The target is FAM161 homolog famh-136, from Rhabditida.

Target sequence: MSNSTMEATQMKVKLAVDEMIDDLDKTYLRDMQKSMFQCSARCCDNKKTTRDAVENCVESCNDGMKKAQGYLEKELGGLQDQLSRCAMTCYDKLVQQFGPDVNKYSESQKLSFNEKLDSCVSVCADDHIKLIPAIKKRFAKNT

Starting nanobody, numbered sequentially along the chain: EVQLVESGGGVVQPGGSLRLSCVASRIEISRQIMAWYRQTPGNQRDWLATIYPGGSTEYADSVKGRFTVSRDNAKNTVYLQMNSLRPEDTALYYCRDKFGFYWGQGTLVTVSS

Predicted starting complex, target first:
């Protein structure tokens, strides 16, 4: 399968991101979830308030978790966007090197082109994995 | 956040055709290398087709001549036209930018008589 190196690169990034998410869960999100449930339980303590008041109280308890999850989604989207741009720069440089008519490449050129693309994208992946500590720090500051 | 939503799957008889759609949000597919994959239970996802900026395409041998990848940049949508479908094409089908690392829900294609 000609895509096995690219698939390994994609898995490397996915595993690194999953590890970051698990760490953020254990460090921050799980405590926020516990606090959200405790807040919601307190909403139910006063039986003199209306049902609508309780529902609004519970909804407001969720605001912190919603903001934290939204922030994480924004950071992950940005990371994926940056990696894709790096990979596309690899592609564009190789097209400059091999020529603009990709359809006319020989079999030897196609093999060489794809090998170099996979190598360049692997470097992109390594560079972007190095951004994970900064993402974790920004998450901590903004939640 | 980047999201890719696959659709167009269903049940079809052998020899039939389906067109799958993949709608992207928050990314501009005209500048991306986009690909289709499929997965059967208990197996790894198999690459099927790639479409490059400028329109060049690549296909796995198993689908060459039967499947066609295309895109509509105005709708930010990638398509997979599947013709001459066989029972072995039964799978969950995914699209993704080739360098992404998250999968969507996919769209199920079942080919049976």
């Amino acid at each position: 399968m000609s895509n096995s190196t690219m698939e390994a690169t994609q898995m490397k990034v996915k595993l690194a991101v999953d590890e970051m998410i698990d760490d953020l869960d254990k460090t921050y999100l799980r405590d926020m979830q516990k606090s959200m449930f405790q807040c919601s339980a307190r909403c139910c303590d006063n039986k003199k308030t209306t049902r609508d008041a309780v529902e609004n109280c519970v909804e407001s308890c969720n605001d912190g978790m919603k903001k934290a999850q939204g922030y994480l989604e924004k950071e992950l989207g940005g990371l994926q966007d940056q990696l894709s741009r790096c990979a596309m720069t690899c592609y564009d440089k190789l097209v400059q090197q091999f020529g603009p008519d990709v359809n006319k490449y020989s079999e030897s050129q196609k093999l060489s082109f794809n090998e170099k693309l996979d190598s360049c994208v692997s470097v992109c992946a390594d560079d972007h994995i190095k951004l994970i500590p900064a993402i974790k720090k920004r998450f901590a500051k903004n939640t | 956040e980047v999201q890719l939503v696959e659709s167009g799957g269903g049940v079809v008889q052998p020899g039939g055709s389906l067109r799958l759609s993949c709608v992207a949000s928050r990314i501009e597919i005209s500048r991306q290398i986009m690909a289709w994959y499929r997965q059967t239970p208990g197996n790894q996802r198999d690459w099927l087709a790639t479409i490059y900026p400028g329109g060049s395409t690549e296909y796995a041998d198993s689908v060459k001549g039967r499947f066609t990848v295309s895109r509509d940049n105005a709708k930010n949508t990638v398509y997979l036209q599947m013709n001459s479908l066989r029972p072995e094409d039964t799978a969950l089908y995914y699209c993704r930018d080739k360098f992404g690392f998250y999968w969507g829900q996919g769209t199920l294609v079942t080919v049976s008589s």

All structures and binding changes here come from a computer model's assessment of predicted interfaces, not from measurement.

## Mutant 1

Problem: What do Lys98Pro and Phe101Leu do in the nanobody's CDR3 loop?

Solution: Predicted affinity decreases, and the mutant cannot be placed reliably. In the parent, the starting design, Lys98's backbone hydrogen-bonds to target Gln10, and Phe101 rests against target Val13, Gln80 and Leu83. Proline lacks a backbone NH and leucine offers less surface, so either could be responsible.

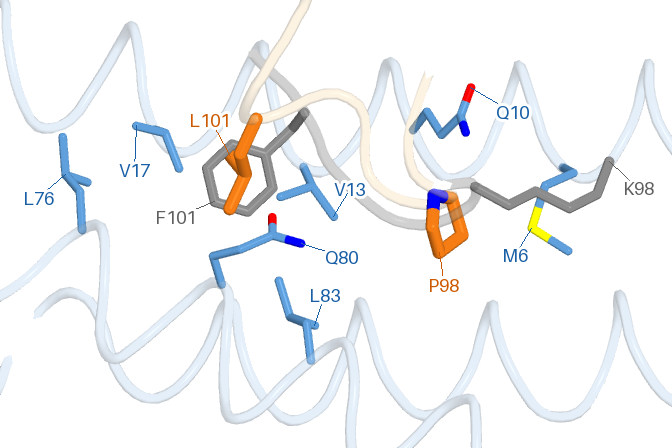
Lys98Pro and Phe101Leu near target Gln10, Val13 and Leu83, with old side chains gray, new ones orange and target residues blue. These views use one predicted model apiece and draw its polar contacts as dashes; the discussion ignores those that don't recur across predictions.

## Mutant 2

Problem: How does the parent respond to Ile33Thr in CDR1, Pro53Arg in CDR2 and Phe101His in CDR3?

Solution: The modelled interaction gets weaker, with an uncertain binding position. The parent's Ile33 lies against target Met88 and Tyr91, and its Pro53 against Met88. All three mutations add polarity at largely hydrophobic contacts, a plausible shared cost.

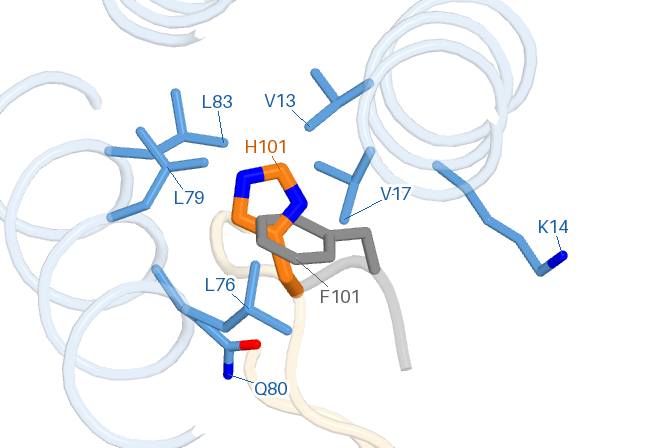
Phe101His, overlaid on the parent's pose, near target Val13, Gln80 and Leu83.

## Mutant 3

Problem: What follows from Gln32Tyr, Ser56Asp and Lys98Glu, one in each CDR?

Solution: They are expected to hurt, and no dependable complex emerges. The parent's Gln32 only grazes target Ser84 and Met88, while its Ser56 hydrogen-bonds to target Asn103. The new acids might suit this surface poorly, but the added tyrosine's bulk could matter too.

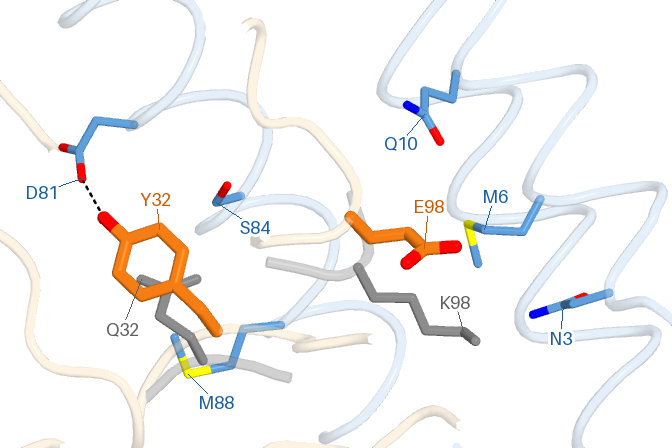
Gln32Tyr and Lys98Glu with target Gln10, Ser84 and Met88.

## Mutant 4

Problem: Do Gln32Asn in CDR1 and Phe99Pro in CDR3 help or hurt?

Solution: Predicted affinity is lower, and the pose is unresolved. The parent's Phe99 nestles against target Met6, Ala87 and Val121. Proline removes that ring and constrains the loop, although shortening the binder's Gln32 may also contribute.

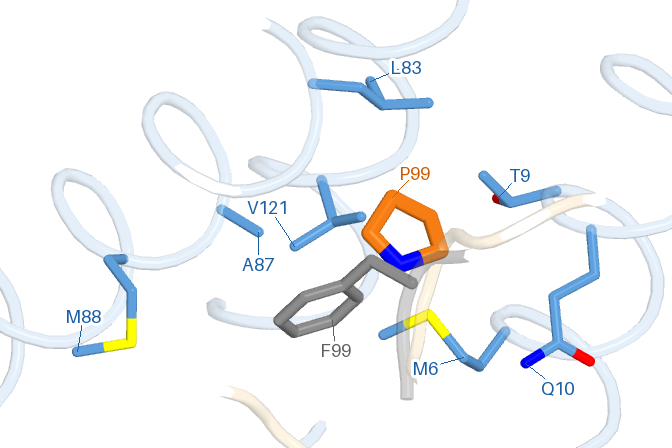
Phe99Pro near target Met6, Ala87 and Val121.

## Mutant 5

Problem: What happens when Glu58Arg reverses a charge in CDR2?

Solution: This mutation is predicted to diminish binding, and leaves the docking uncertain. The parent's Glu58 merely brushes target Asn114, too little contact to explain the result.

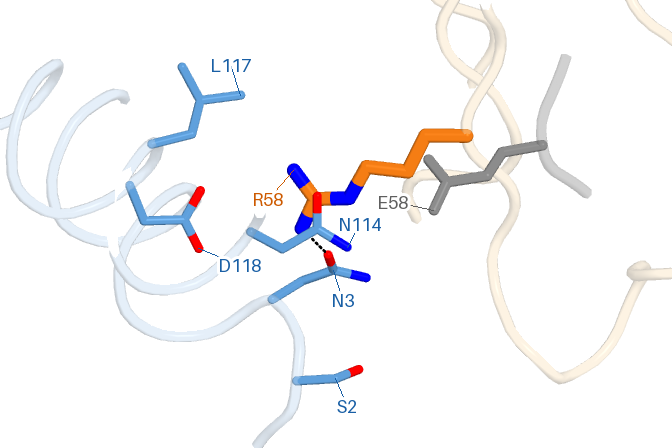
Glu58Arg near target Asn114, Leu117 and Asp118.

## Mutant 6

Problem: How does CDR3 take Gly100Tyr and Tyr102Met?

Solution: Predicted affinity decreases, with no trustworthy pose. The parent's Gly100 skims target Gln10 and Gln80, and its Tyr102 leans on target Leu76. A ring replacing glycine may crowd the loop, or methionine may cover the leucine less well.

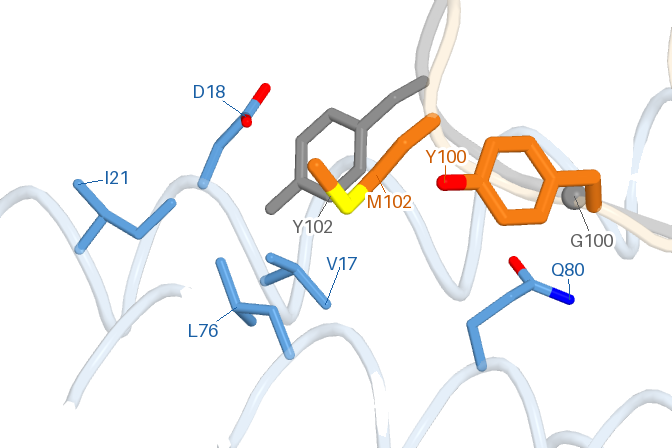
Gly100Tyr and Tyr102Met near target Val17, Leu76 and Gln80.

## Mutant 7

Problem: What is the effect of Ile27Met in CDR1 with Glu58Phe in CDR2?

Solution: The pair is expected to hurt, and the binder's placement is doubtful. The parent's Ile27 scarcely reaches target Asp81, and its Glu58 is similarly peripheral, so the contacts offer no clear cause.

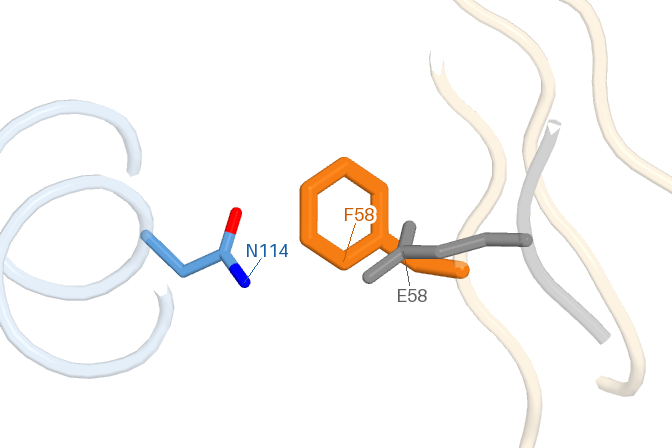
Glu58Phe beside target Asn114.

## Mutant 8

Problem: How do Glu58Tyr in CDR2 and Phe101Val in CDR3 compare with the parent?

Solution: The modelled interaction gets weaker and has no well-defined geometry. Valine probably cannot span target Val13, Gln80 and Leu83 as the binder's Phe101 does. However, replacing its Glu58 was already unfavorable alone, so valine cannot take sole blame.

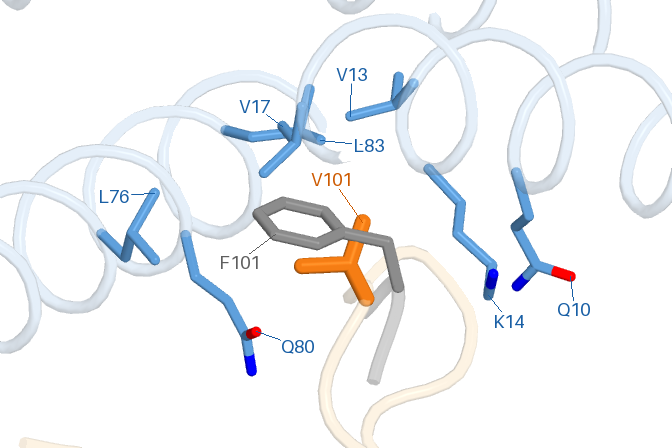
Phe101Val, overlaid on the parent's pose, near target Val13, Gln80 and Leu83.

## Mutant 9

Problem: What does Phe99Leu, one hydrophobic residue for another, do in CDR3?

Solution: Predicted affinity is lower, and the model settles on no reliable arrangement. This mutation stands alone, suggesting that hydrophobicity is not enough: the space among target Met6, Ala87 and Val121 seems to favor a broad ring.

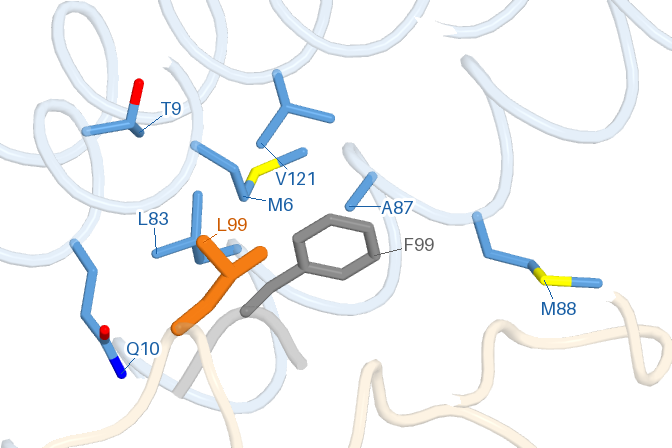
Phe99Leu among target Met6, Ala87 and Val121.

## Mutant 10

Problem: What comes of adding positive charge through Ser56Arg and Glu58Lys in CDR2 and Phe101Lys in CDR3?

Solution: The combination is predicted to diminish binding, with the pose in doubt. It replaces the binder serine that bonds to target Asn103 and puts a charge where a ring met target Val13 and Leu83. Either could be costly, as could losing the binder's Glu58.

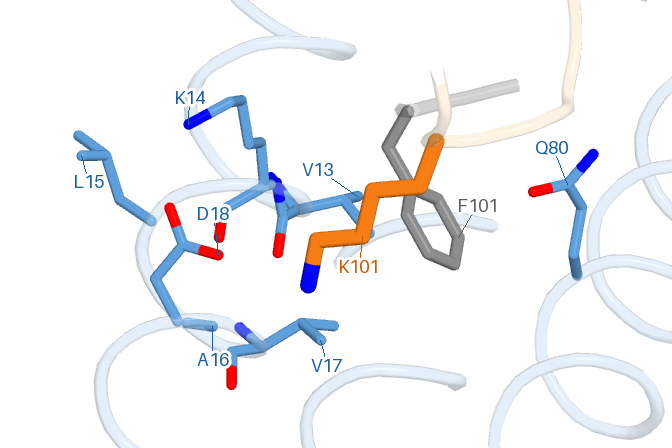
Phe101Lys, overlaid on the parent's pose, near target Val13, Val17 and Gln80.

## Mutant 11

Problem: How does the binder fare with Tyr52Leu in CDR2 and Lys98Arg and Phe99Tyr in CDR3?

Solution: Predicted affinity is higher, and this mutant becomes the parent. The binder's Arg98 keeps the backbone bond to target Gln10, and adds packing on Met6 and a salt bridge to Asp118. Its Tyr99 retains a ring against target Ala87 and Val121 while also hydrogen-bonding to Asp118. Its Leu52 keeps target Tyr91 and reaches Phe113.

Elsewhere, binder Ile33 meets target Leu117, and framework residues Tyr37 and Trp47 engage target Gln10 and Met6, respectively. Pairing hydrogen-bond donors with the target's aspartate is a plausible benefit, though no mutation is isolated.

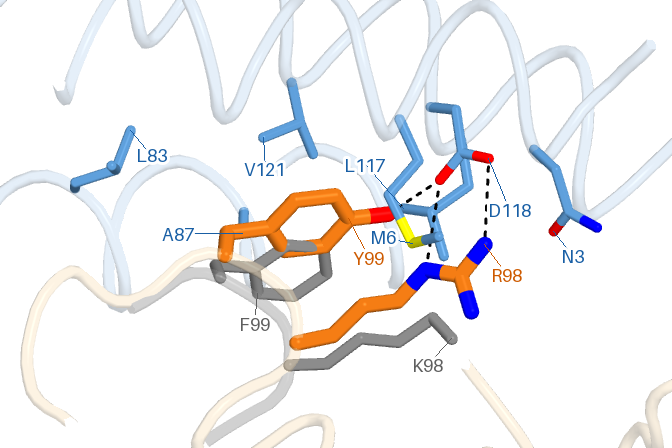
Lys98Arg and Phe99Tyr with target Met6, Asp118 and Val121.

## Mutant 12

Problem: What do Glu28Pro in CDR1 and Gly54His in CDR2 do to this parent?

Solution: Predicted affinity increases, and both are carried forward. The binder's Gly54 made backbone hydrogen bonds to target Tyr91 and Asn103. His54 keeps only the Tyr91 bond, but adds a side-chain bond to that tyrosine and packs against it and target Val102, which binder Ser56 releases. Histidine's polar ring suits both roles. Binder position 28 has no lasting contact either way, although proline could help by stiffening the loop.

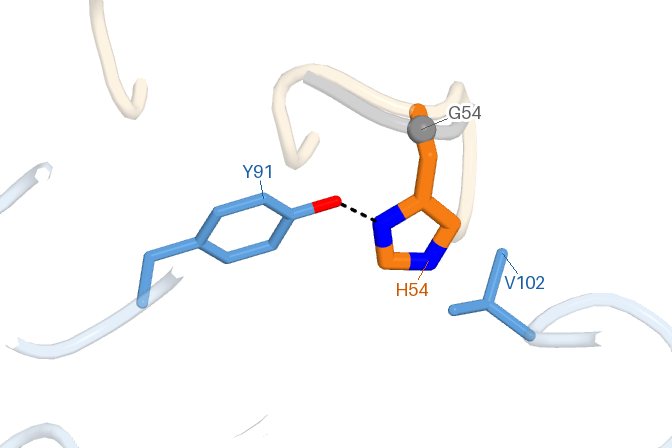
Gly54His beside target Tyr91 and Val102.

## Mutant 13

Problem: What is the outcome of Ile33Val in CDR1 with Arg98Ser in CDR3?

Solution: Predicted affinity is much lower, and no convincing pose remains. Serine cannot reproduce the binder arginine's salt bridge to target Asp118 or its packing along Met1 and Met6. Valine may also fall short of target Leu117, which the parent's Ile33 touches.

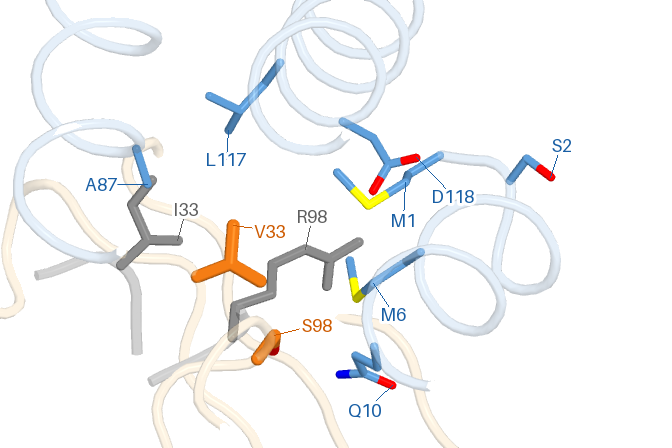
Ile33Val and Arg98Ser near target Met6, Leu117 and Asp118.

## Mutant 14

Problem: What happens with Arg31Leu in CDR1 and Leu52Asn and Glu58Gly in CDR2?

Solution: The modelled interaction gets far weaker, and its geometry is unreliable. The parent's Arg31 only skirts target Ser84 and Met88, but its Leu52 sits against target Tyr91 and Phe113, where polar asparagine probably fits poorly. Its Glu58 now hydrogen-bonds to target Asn114 and the Met1 backbone, which needs a side chain that glycine lacks.

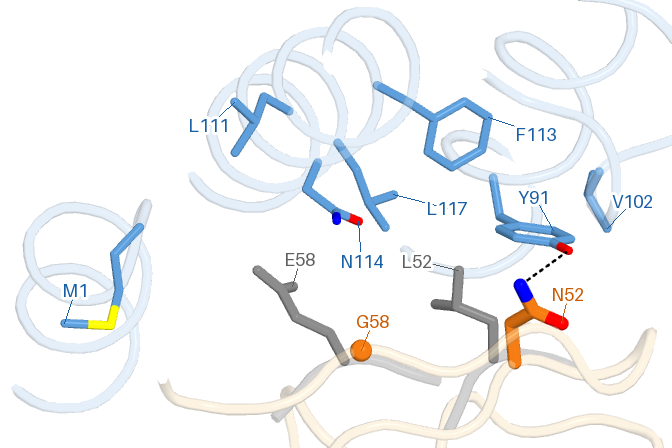
Leu52Asn and Glu58Gly with target Met1, Tyr91, Phe113 and Asn114.

## Mutant 15

Problem: Are Ser56Asn in CDR2 and Tyr99Thr in CDR3 a gain or a loss?

Solution: They are expected to hurt. The binder's Thr99 touches target Leu83 but gives up tyrosine's packing on Ala87, Asp118 and Val121 and its bond to Asp118. Binder Asn56 just grazes target Val102 and Lys110, where serine had no stable contact, and binder Trp47 gains target Asn3. Losing the ring is the likelier cause, consistent with Phe99Leu.

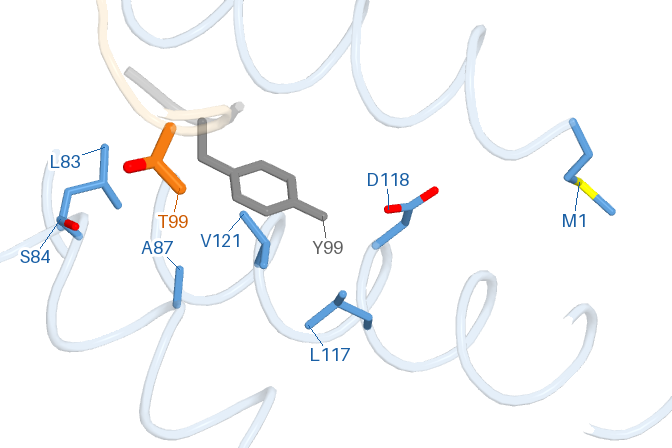
Tyr99Thr near target Leu83, Ala87, Asp118 and Val121.

## Mutant 16

Problem: What does Arg96Gly do by removing a side chain at the base of CDR3?

Solution: It is predicted to boost binding greatly, and joins the parent. The binder's Arg96, which originally hydrogen-bonded to target Gln10, hardly reaches it by now, and glycine makes no persistent contact.

The changes appear elsewhere. Binder Gln32 gains a hydrogen bond to target Ser84, while binder Trp47 and Arg98 engage target Asn3. Binder Arg26, Asp97 and Phe101 lose contacts with target Asp81, Ser84 and Val13, respectively. Removing a bulky, underused side chain may let the loops settle better, but this exchange does not clearly explain so large a gain.

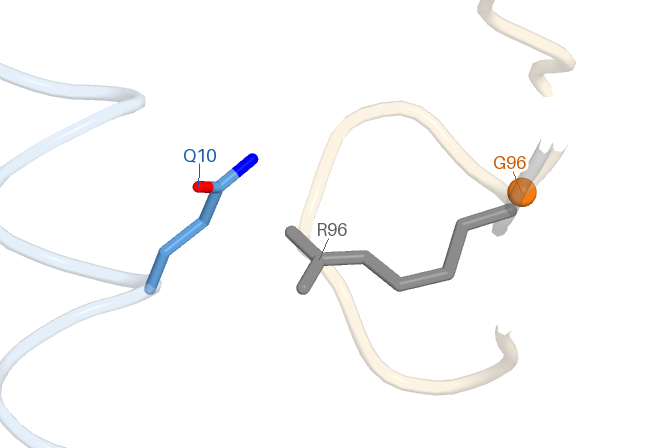
Arg96Gly near target Gln10.

## Mutant 17

Problem: What if Leu52Tyr in CDR2 and Arg98Lys and Tyr99Phe in CDR3 restore three starting residues?

Solution: Predicted affinity decreases sharply. The binder's Lys98 keeps only the backbone bond to target Gln10, losing Asn3, Met6 and Asp118. Its Phe99 still packs against the hydrophobic patch but cannot bond to Asp118. Its Tyr52 trades target Phe113 for Tyr91 and Asn114.

Binder Ile33 shifts from target Leu117 to Tyr91, and binder Trp47 and Pro53 lose target Met6 and Met88, respectively. This supports the three earlier mutations as a set, without ranking them.

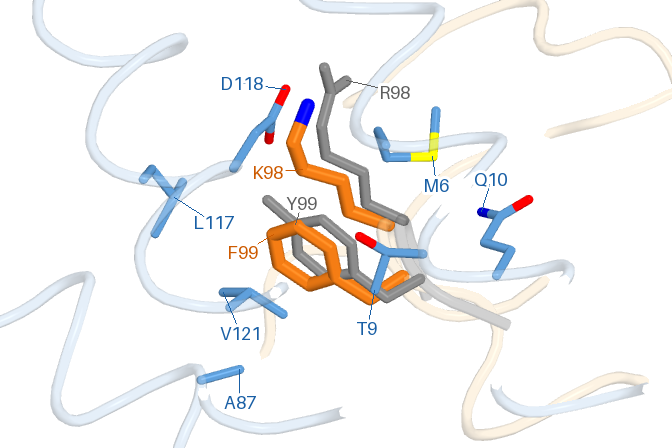
Arg98Lys and Tyr99Phe near target Met6, Gln10, Asp118 and Val121.

## Mutant 18

Problem: How do Arg31Asn in CDR1 and Arg98Met in CDR3 affect the parent?

Solution: Predicted affinity is far lower, and the binder shifts. The parent's Arg31 now forms a salt bridge with target Asp92, which asparagine loses. Binder Met98 keeps the backbone bond to target Gln10 and touches Val121, but loses Asn3, Met6 and the Asp118 bridge.

Binder Tyr99 gains target Thr9, Leu83 and the Val121 backbone, while binder Ile33, Leu52 and His54 lose contacts with target Leu117, Phe113 and Tyr91, respectively. The arginines may anchor the pose, though their contributions cannot be separated.

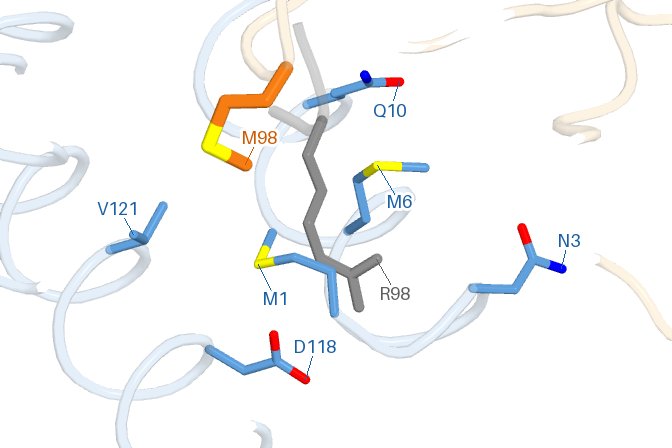
Arg98Met near target Met6, Gln10, Asp118 and Val121.

## What the predictions favor

The best design is mutant 16, carrying Glu28Pro, Tyr52Leu, Gly54His, Arg96Gly, Lys98Arg and Phe99Tyr. Its interface is confidently modelled, and its predicted affinity is much higher than the starting design's.

Final sequence: EVQLVESGGGVVQPGGSLRLSCVASRIPISRQIMAWYRQTPGNQRDWLATILPHGSTEYADSVKGRFTVSRDNAKNTVYLQMNSLRPEDTALYYCGDRYGFYWGQGTLVTVSS

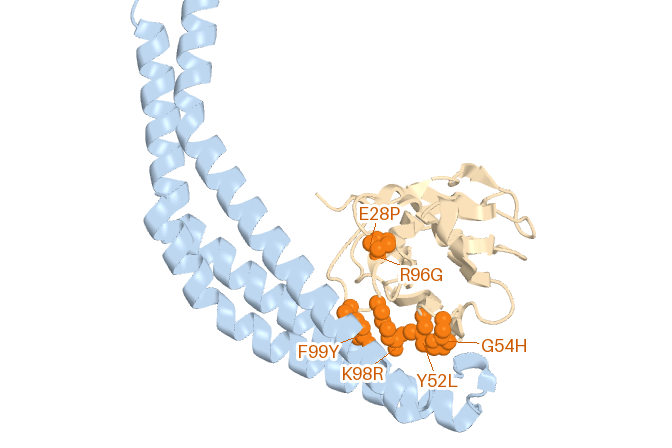
The final complex, with the target pale blue, the binder pale orange and side chains differing from the start as orange spheres.

On this helical target, the predictions favor hydrophobic packing combined with well-placed polar groups. In CDR3, they favor arginine at 98 and tyrosine at 99, both engaging target Met6 and Asp118, with the ring also covering Val121. Glycine at binder position 96 gives the clearest single benefit. Binder Phe101 and Tyr102 supply rings around target Gln80, Leu83 and Ser84, although neither was tested alone.

In the other loops, the favored design sets hydrophobic Ile33, Leu52 and Pro53 against target Met88, Tyr91, Phe113 and Leu117, and His54 against target Tyr91 and Val102. Binder Arg31, Gln32 and Tyr37 provide polar partners for target Asp92, Ser84 and Gln10, respectively, while binder Trp47 covers target Asn3 and Met6.

The predictions argue against removing the ring at binder position 99 or 101, giving up Arg98, or making the hydrophobic contacts polar. They also favor keeping the binder's Glu58: it has no firm contact in the final model, yet every mutant replacing it has lower predicted affinity.